# A nanobody against the helical face of TsaB

A phenylalanine on one of the target's helices was the landmark of this site, with the nanobody's CDR1 and CDR2 gathered around its ring. The target was a Bacillota TsaB, the dimerization subunit of the tRNA threonylcarbamoyltransferase complex. All structures were computer models, and every effect on binding was predicted from them rather than measured.

Target sequence: MLSLCMDSAYKNLIIGLYDENGLIDGIAFEAFKKQSETIFVELERLLKKNDLDYKDFDQIVITKGPGSYTGIRIAMTIAKVLSTQMGQTLKTISTMQLYAGKEEKANVILDARSSRVYAAYLENGKLIEGPKIITLDQGESFLKAHPAPVFGDAYLIGQQGQSSDYLKNFGDLLLDAQRVENKHTLTPEYLKSSEAYKA

Starting nanobody: QVQLQESGGGLVQAGGSLRLSCAASGNTSSILYIGWYRQAPGKEREFVAGILDILTFYADSVKGRFTISRDNAKNTVYLQMNSLKPEDTAVYYCAAEREFSRFQYWGQGTQVTVSS

A model of the two together, with the target as the first chain:
Amino acid sequence: MLSLCMDSAYKNLIIGLYDENGLIDGIAFEAFKKQSETIFVELERLLKKNDLDYKDFDQIVITKGPGSYTGIRIAMTIAKVLSTQMGQTLKTISTMQLYAGKEEKANVILDARSSRVYAAYLENGKLIEGPKIITLDQGESFLKAHPAPVFGDAYLIGQQGQSSDYLKNFGDLLLDAQRVENKHTLTPEYLKSSEAYKA
Amino acid sequence: QVQLQESGGGLVQAGGSLRLSCAASGNTSSILYIGWYRQAPGKEREFVAGILDILTFYADSVKGRFTISRDNAKNTVYLQMNSLKPEDTAVYYCAAEREFSRFQYWGQGTQVTVSS
């Protein structure tokens, strides 16, 4: 089983290549504002370096959100095109799952802009509460309801956070990824879709 | 709207080469994917080759013989077809997908005939 995993939903670009033994190769770095042009170059580089072709993958796994709508769509568009034309199984995970990994208990806080955050509480890689948008001042009460380490941009709500090992986490989540049955209807999980005109 | 026009088809002997062109016009700024497809008489349309920004990929039946490329200045995608076989005889279509669109835009097709 050969898996191509991609996340462009938030501030980072994460690409991982996995086999049955785990991570073959990957990248994880901040690619703010350059994700769309960077992802294509990095994909080509990784596959060439490892003597792989897109047809060699049995499945493609991407994050579906929450995150930047434009950012989510970058990896999602690549995954839709490749899986449709080359026949891979397409699967998704939540961005919050990627940041929490398989931690026994975890909170994830990501910047949702305009003094808001995406918040979720997870147990062993499963979403228990959220993802949802809360205001910065609601962050303390969210964490009090869910005592656990905080991943992501915890500083936004005044907390010390822990670093995520994105490439390890993606691999650990492969069995939890949700199969996409109708690729044409796959859309970003965008928690703010109607708020752009509310002012 | 996007309009696609294929050209470069024709009759060629087995072992020969052709280069197909897919010229895009209209609102082309958001086109991300362009692919080539072919349909032989009595068969379903099948994928041949695709280009997604700089990424290229091919059906197994044409890998190593066909090369897809793009000239962004001319809004044109090419399919270089080498070592042609009679089995490559078909109407060849290009199709484009916009970023974030569910619709594909299709050209009218160009006939490729490979004689033995």
């Amino acid at each position: 089983m050969l898996s191509l995993c991609m996340d462009s939903a938030y501030k980072n670009l994460i690409i991982g290549l996995y086999d049955e033994n785990g991570l073959i190769d990957g990248i994880a770095f901040e690619a703010f504002k350059k994700q769309s042009e960077t992802i294509f170059v990095e994909l080509e580089r990784l596959l060439k370096k490892n003597d792989l072709d897109y047809k060699d993958f049995d499945q493609i796994v991407i994050t579906k959100g929450p995150g930047s709508y434009t950012g989510i769509r970058i990896a999602m568009t690549i995954a839709k095109v490749l899986s449709t034309q080359m026949g891979q199984t397409l699967k998704t995970i939540s961005t919050m799952q990627l940041y929490a990994g398989k931690e026994e208990k975890a909170n994830v806080i990501l910047d949702a802009r305009s003094s808001r955050v995406y918040a979720a509480y997870l147990e062993n890689g499963k979403l228990i509460e959220g993802p949802k948008i809360i205001t910065l001042d609601q962050g303390e009460s969210f964490l009090k309801a869910h005592p656990a380490p905080v991943f992501g941009d915890a500083y936004l709500i005044g907390q010390q956070g822990q670093s995520s090992d994105y490439l390890k986490n993606f691999g650990d989540l492969l069995l939890d990824a949700q199969r996409v049955e109708n690729k044409h209807t796959l859309t970003p999980e965008y928690l703010k879709s109607s708020e752009a005109y509310k002012a | 709207q996007v309009q696609l026009q294929e050209s470069g088809g024709g009759l060629v002997q087995a072992g020969g080469s052709l280069r197909l062109s897919c010229a895009a016009s209209g609102n082309t700024s958001s086109i991300l994917y362009i692919g080539w497809y072919r349909q032989a008489p009595g068969k379903e349309r099948e994928f041949v080759a695709g280009i997604l920004d700089i990424l290229t990929f091919y059906a197994d039946s044409v890998k190593g013989r066909f090369t897809i490329s793009r000239d962004n200045a001319k809004n044109t995608v090419y399919l270089q077809m080498n070592s042609l076989k009679p089995e490559d005889t078909a109407v060849y279509y290009c199709a484009a997908e916009r970023e974030f669109s569910r619709f594909q835009y299709w050209g009218q097709g160009t006939q490729v005939t490979v004689s033995s």

Numbering is sequential along each chain, with no antibody scheme applied. The landmark was target Phe40, which lay near a hydrophobic stretch comprising Ile78, Val81 and Leu82. Swaps always refer to binder residues. Each variant was built on and compared with the incumbent, the best design at that point, and its swaps were kept only where stated.

## The CDR loops along the helices

With p.Thr56Ser/p.Phe100Trp present, the binder's hold on the target was predicted to stay about the same. CDR2 position 56 only grazed target Tyr54 with either side chain. In CDR3, Phe100 had rested against target Arg73, and the larger tryptophan also reached Met76, Lys80 and Pro188. The wider footprint brought no clear benefit in this pairing, and the starting design remained the incumbent.

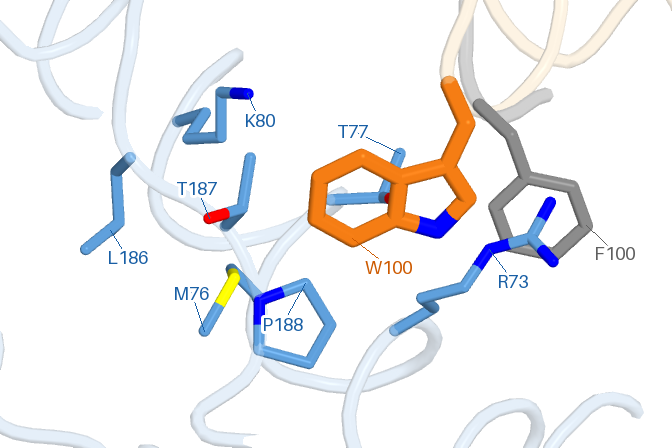
Close-up of p.Phe100Trp near target Arg73, Met76, Lys80 and Pro188, with the old side chain gray, the new one orange and target residues blue. Dashes in these pictures mark polar contacts in a single prediction; a bond that most other predictions lack is treated as absent in the text.

The p.Phe57Trp/p.Arg102Asn variant seemed, in the prediction, to bind far less strongly than the incumbent. Phe57 of CDR2 had covered target Val81, Leu82, Gln85 and Met86, a largely nonpolar patch suited to a phenyl ring, while Arg102 of CDR3 merely brushed His184, Thr185 and Thr187. The variant could not be placed reliably on the target. Position 57 was the likelier cause, though this pair could not establish that.

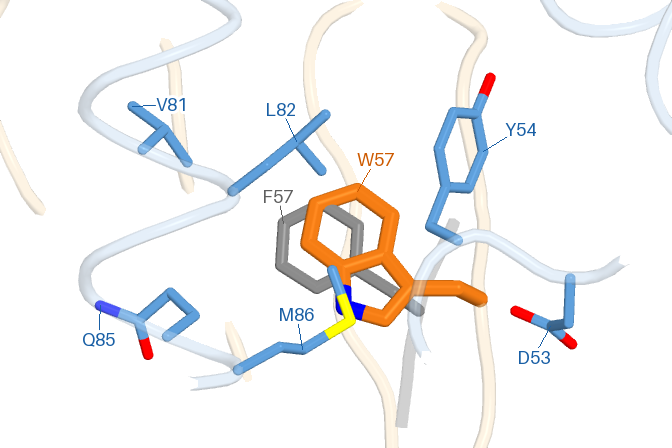
Close-up of p.Phe57Trp beside target Val81, Leu82, Gln85 and Met86.

Per the model, p.Tyr33Trp/p.Leu52Val probably impaired recognition severely. Tyr33 of CDR1 had leaned on target Val81 and Gln85, and Leu52 of CDR2 had spanned Phe40, Ile78 and Val81. No dependable binding arrangement emerged. Enlarging one side chain while shortening the other may have spoiled their shared fit around Val81.

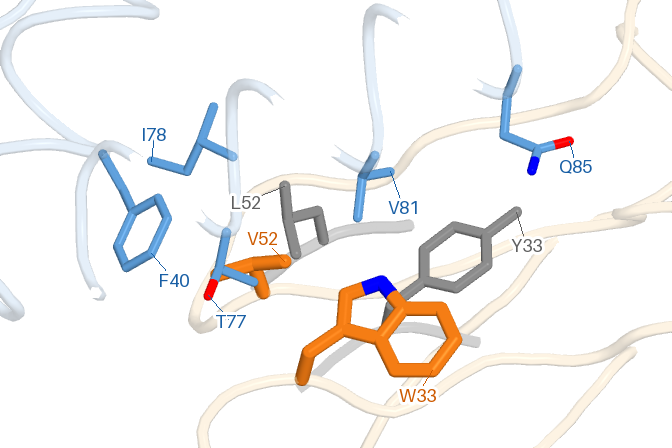
Close-up of p.Tyr33Trp/p.Leu52Val with target Phe40, Ile78, Val81 and Gln85.

Had p.Leu32Trp/p.Tyr33Leu gone ahead, the incumbent would have been the better predicted binder by a wide margin. Leu32 of CDR1 had sat against target Phe40 and Thr77. The variant added bulk there and removed the neighboring aromatic ring from Val81 and Gln85. Its placement was uncertain, and neither swap could be blamed individually.

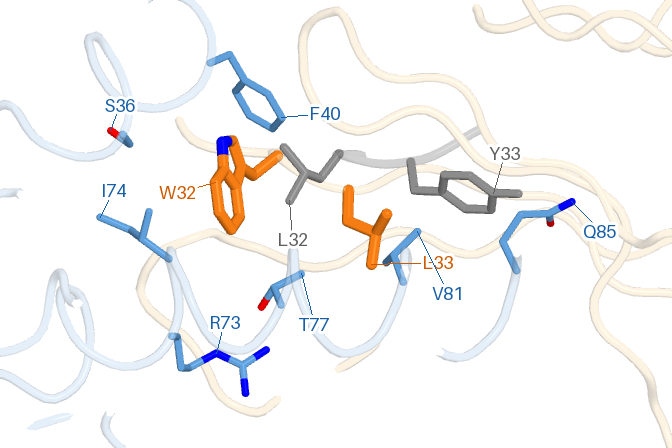
Close-up of p.Leu32Trp/p.Tyr33Leu with target Phe40, Thr77, Val81 and Gln85.

With p.Phe57Trp alone, the modelled hold loosened. The phenylalanine's packing on target Val81, Leu82, Gln85 and Met86 gave way to an unsettled complex. This swap was therefore unfavorable even with binder Arg102 intact, perhaps because the broader indole did not match the patch.

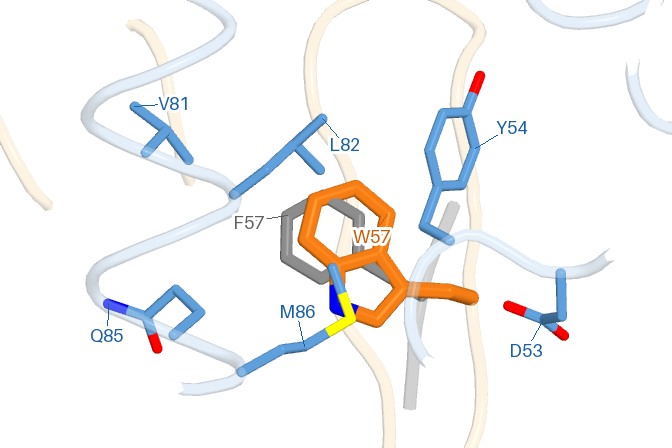
Close-up of p.Phe57Trp against target Val81, Leu82, Gln85 and Met86.

## The rim of Phe40 and the Val81 patch

The p.Asp53Gly variant appeared in the model to bind about as strongly as the incumbent, which stayed in place. Binder Asp53, in CDR2, had packed against target Phe40, whereas glycine hardly reached it. Meanwhile binder Phe100 picked up target Met76. The acidic side chain seemed dispensable, as might be expected of a charge beside a nonpolar ring.

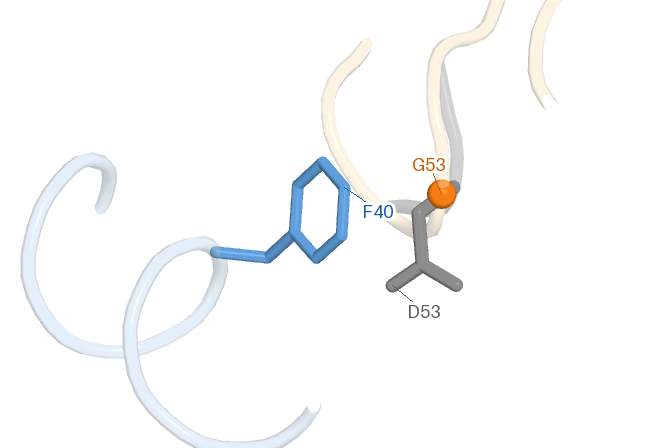
Close-up of p.Asp53Gly next to target Phe40.

According to the model, p.Tyr33Thr probably did major damage to recognition. Tyrosine had lain across target Val81 and Gln85, but the threonine variant found no convincing position. A short, branched side chain presumably could not supply the same surface or reach, despite also carrying a hydroxyl.

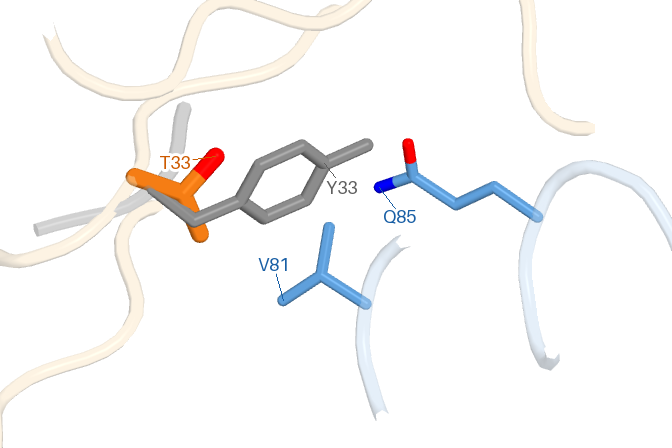
Close-up of p.Tyr33Thr with target Val81 and Gln85.

Adopting p.Leu52Phe would have left the incumbent far ahead in predicted binding. Leucine had fitted among target Phe40, Ile78 and Val81, and with phenylalanine the model could not settle on a complex. Both are hydrophobic, so the difficulty was probably the size and rigid shape of the ring.

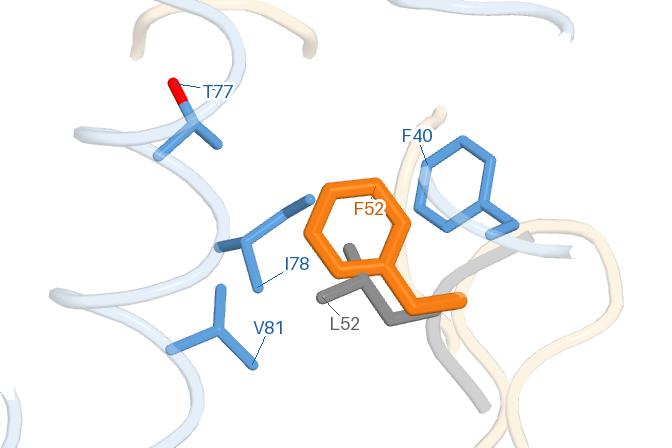
Close-up of p.Leu52Phe among target Phe40, Ile78 and Val81.

## The Arg73 edge and the helical patch together

Once p.Tyr33Thr/p.Phe100Asp was in place, the predicted grip slackened sharply. Aspartate might in principle have paired with target Arg73, where the phenyl ring had rested, but no trustworthy structure was obtained. The Tyr33 swap had already caused a large loss alone, so this result said little about aspartate.

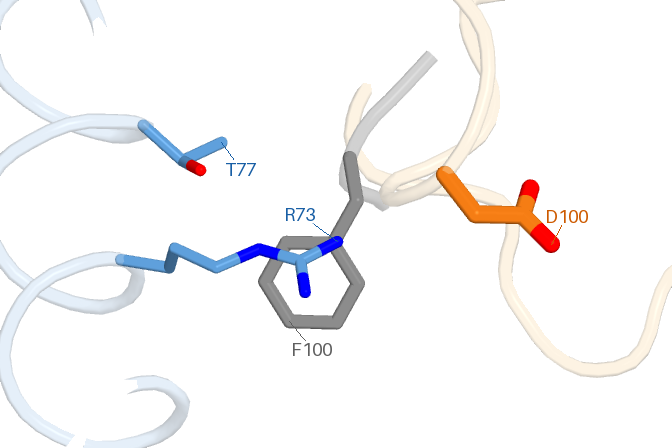
Close-up of p.Phe100Asp near target Arg73 and Thr77, with the variant overlaid on the earlier design's pose.

The p.Leu52Lys/p.Phe100Asp variant looked much weaker than the incumbent in the computation, and it lacked a credible docking position. Charged groups replaced both the leucine among target Phe40, Ile78 and Val81 and the ring on Arg73. Burying lysine among nonpolar side chains is usually costly, although its share of this loss was not isolated.

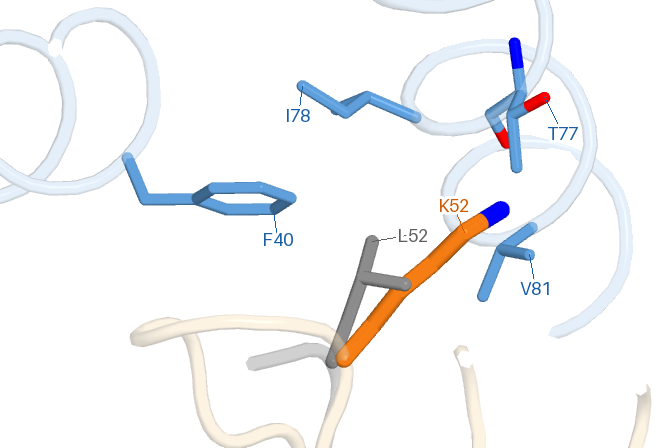
Close-up of p.Leu52Lys near target Phe40, Ile78 and Val81, superimposed on the earlier design's pose.

The model suggested that p.Phe57Trp/p.Phe100Val greatly impaired recognition. The previously unfavorable tryptophan was joined by a valine in place of the ring on target Arg73, and the binding geometry was left unresolved. The drop exceeded that for p.Phe57Trp alone, hinting that a small side chain at position 100 added to the cost.

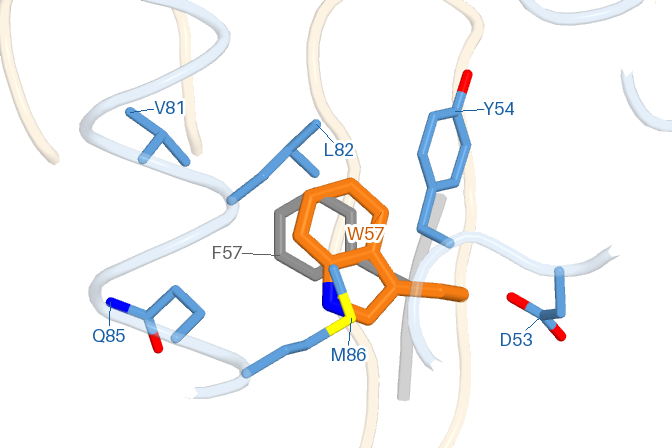
Close-up of p.Phe57Trp with target Val81, Leu82, Gln85 and Met86.

If p.Phe57Ile/p.Phe100Gln had been adopted, the incumbent would have been much the stronger binder, by prediction. The variant gave up flat rings both at the target's Val81 to Met86 patch and at Arg73, and could not be positioned with confidence. Either loss might have been responsible.

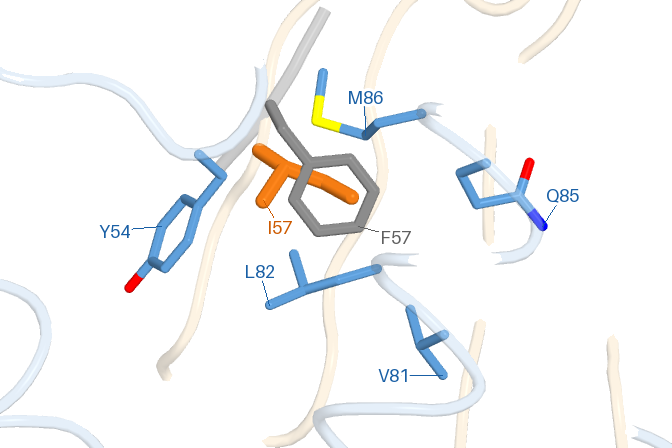
Close-up of p.Phe57Ile facing target Val81, Leu82, Gln85 and Met86.

## CDR2 and its neighbors

With p.Leu55Ile present, the computed hold tightened greatly. Leu55 of CDR2 had touched target Phe40 and Tyr54, and isoleucine kept both while adding Glu44. Binder Ile54 also reached Glu44, and Phe100 gained target Ile74. The two isomers differ only in branching, so isoleucine's branch near the backbone may have seated the loop better. This variant became the incumbent.

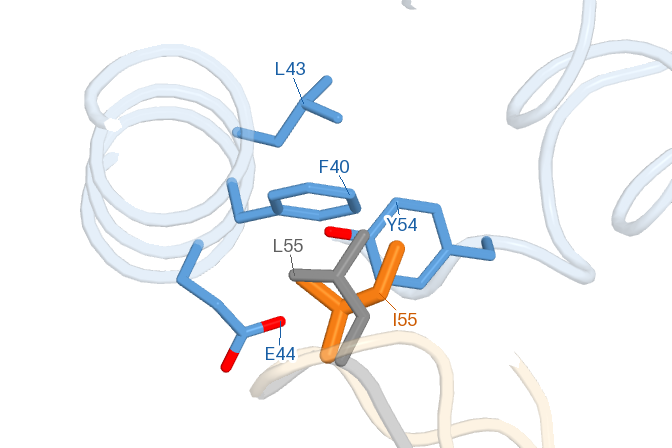
Close-up of p.Leu55Ile with target Phe40, Leu43, Glu44 and Tyr54.

The p.Tyr33Phe variant seemed, as modelled, to bind far more weakly than the new incumbent. Only a hydroxyl was removed from the ring beside target Val81, yet no reliable complex remained. The contacts did not explain this, since no hydrogen bond from Tyr33 to the target had been identified.

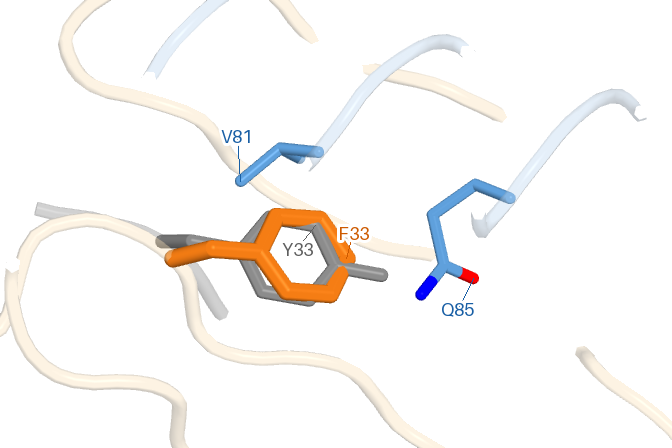
Close-up of p.Tyr33Phe beside target Val81 and Gln85.

Per the model, p.Leu52Ile/p.Ile55Leu probably weakened recognition a great deal. Ile52 kept target Phe40 and Val81 but lost Ile78. The restored Leu55 touched Phe40, Leu43, Glu44 and Tyr54. In CDR3, Glu99 gained a salt bridge to target Arg73, Phe100 traded Ile74 for Met76, and Arg102 lost a hydrogen bond to the His184 backbone. Undoing the earlier gain at position 55 could have accounted for the drop, leaving the effect of Ile52 uncertain.

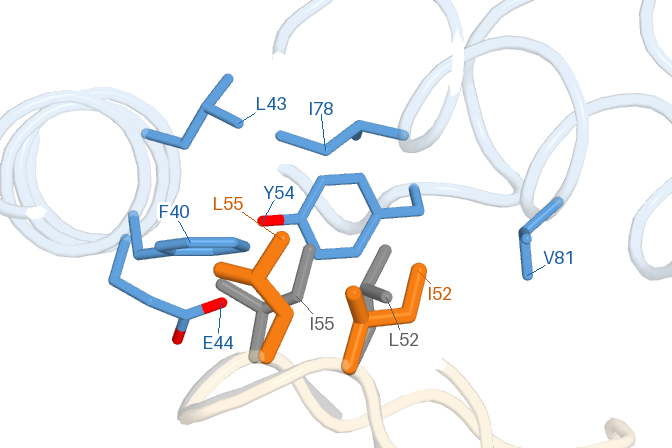
Close-up of p.Leu52Ile/p.Ile55Leu with target Phe40, Leu43, Glu44, Tyr54, Ile78 and Val81.

Had p.Phe57Tyr been kept, predicted binding would have fallen far below the incumbent's. Phe57 by then lay against target Tyr54, Leu82, Gln85 and Met86, and the tyrosine variant had no well-defined placement. As with tryptophan, a larger ring bearing a polar group apparently suited this patch poorly.

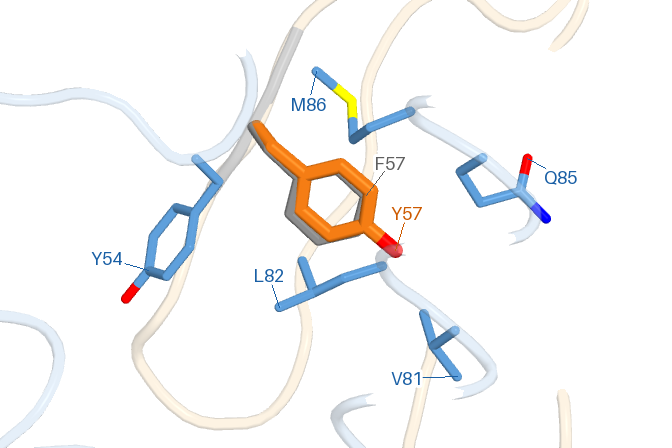
Close-up of p.Phe57Tyr near target Tyr54, Leu82, Gln85 and Met86, laid over the earlier design's pose.

With p.Asp53Asn/p.Arg102Ser in place, the binder's hold was expected to tighten. Binder Asn53 kept the packing on target Phe40 without the charge. Ser102 made no lasting contact, giving up arginine's packing and backbone hydrogen bond with target His184, and binder Leu32 lost Thr77. These losses did not explain the gain, and neither swap could be credited alone. Both were carried forward.

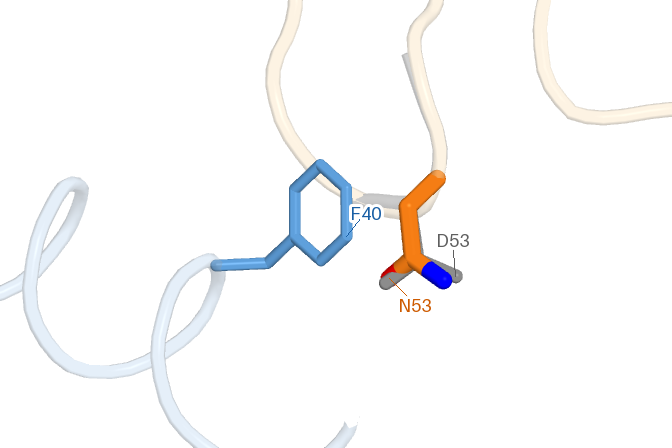
Close-up of p.Asp53Asn beside target Phe40.

## The whole interface

The best design overall carried p.Asp53Asn/p.Leu55Ile/p.Arg102Ser. It was predicted to bind far better than the start, with moderate confidence in the modelled interface.

Final nanobody: QVQLQESGGGLVQAGGSLRLSCAASGNTSSILYIGWYRQAPGKEREFVAGILNIITFYADSVKGRFTISRDNAKNTVYLQMNSLKPEDTAVYYCAAEREFSSFQYWGQGTQVTVSS

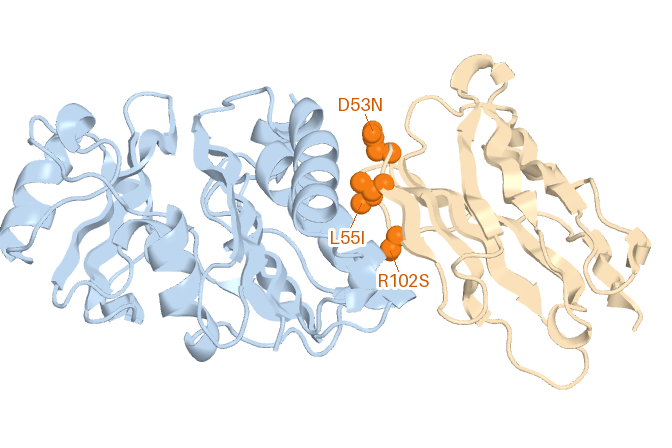
The final complex, with the target pale blue, the binder pale orange and the side chains that differ from the start as orange spheres.

The predictions favored aliphatic side chains around target Phe40, supplied by binder Leu32, Leu52, Ile54 and Ile55, with isoleucine clearly preferred to leucine at 55. Along the target's Val81 to Met86 stretch, they favored retaining binder Tyr33 and Phe57. Target Arg73 was best served by an aromatic residue at binder position 100, though smaller residues were tried only alongside other swaps.

Binder positions 53 and 102 did not appear to need their charges. The framework's contacts went untested: Tyr37 hydrogen-bonded to target Gln85, Phe47 packed against it, and Asp60 and Lys63 formed salt bridges with target Lys55 and Asp53, respectively.

The predictions argued against extra bulk at binder positions 52 and 57, against replacing Tyr33 even with phenylalanine, and, less directly, against charge at 52. On this surface, a close match in shape seemed to matter more than a larger side chain.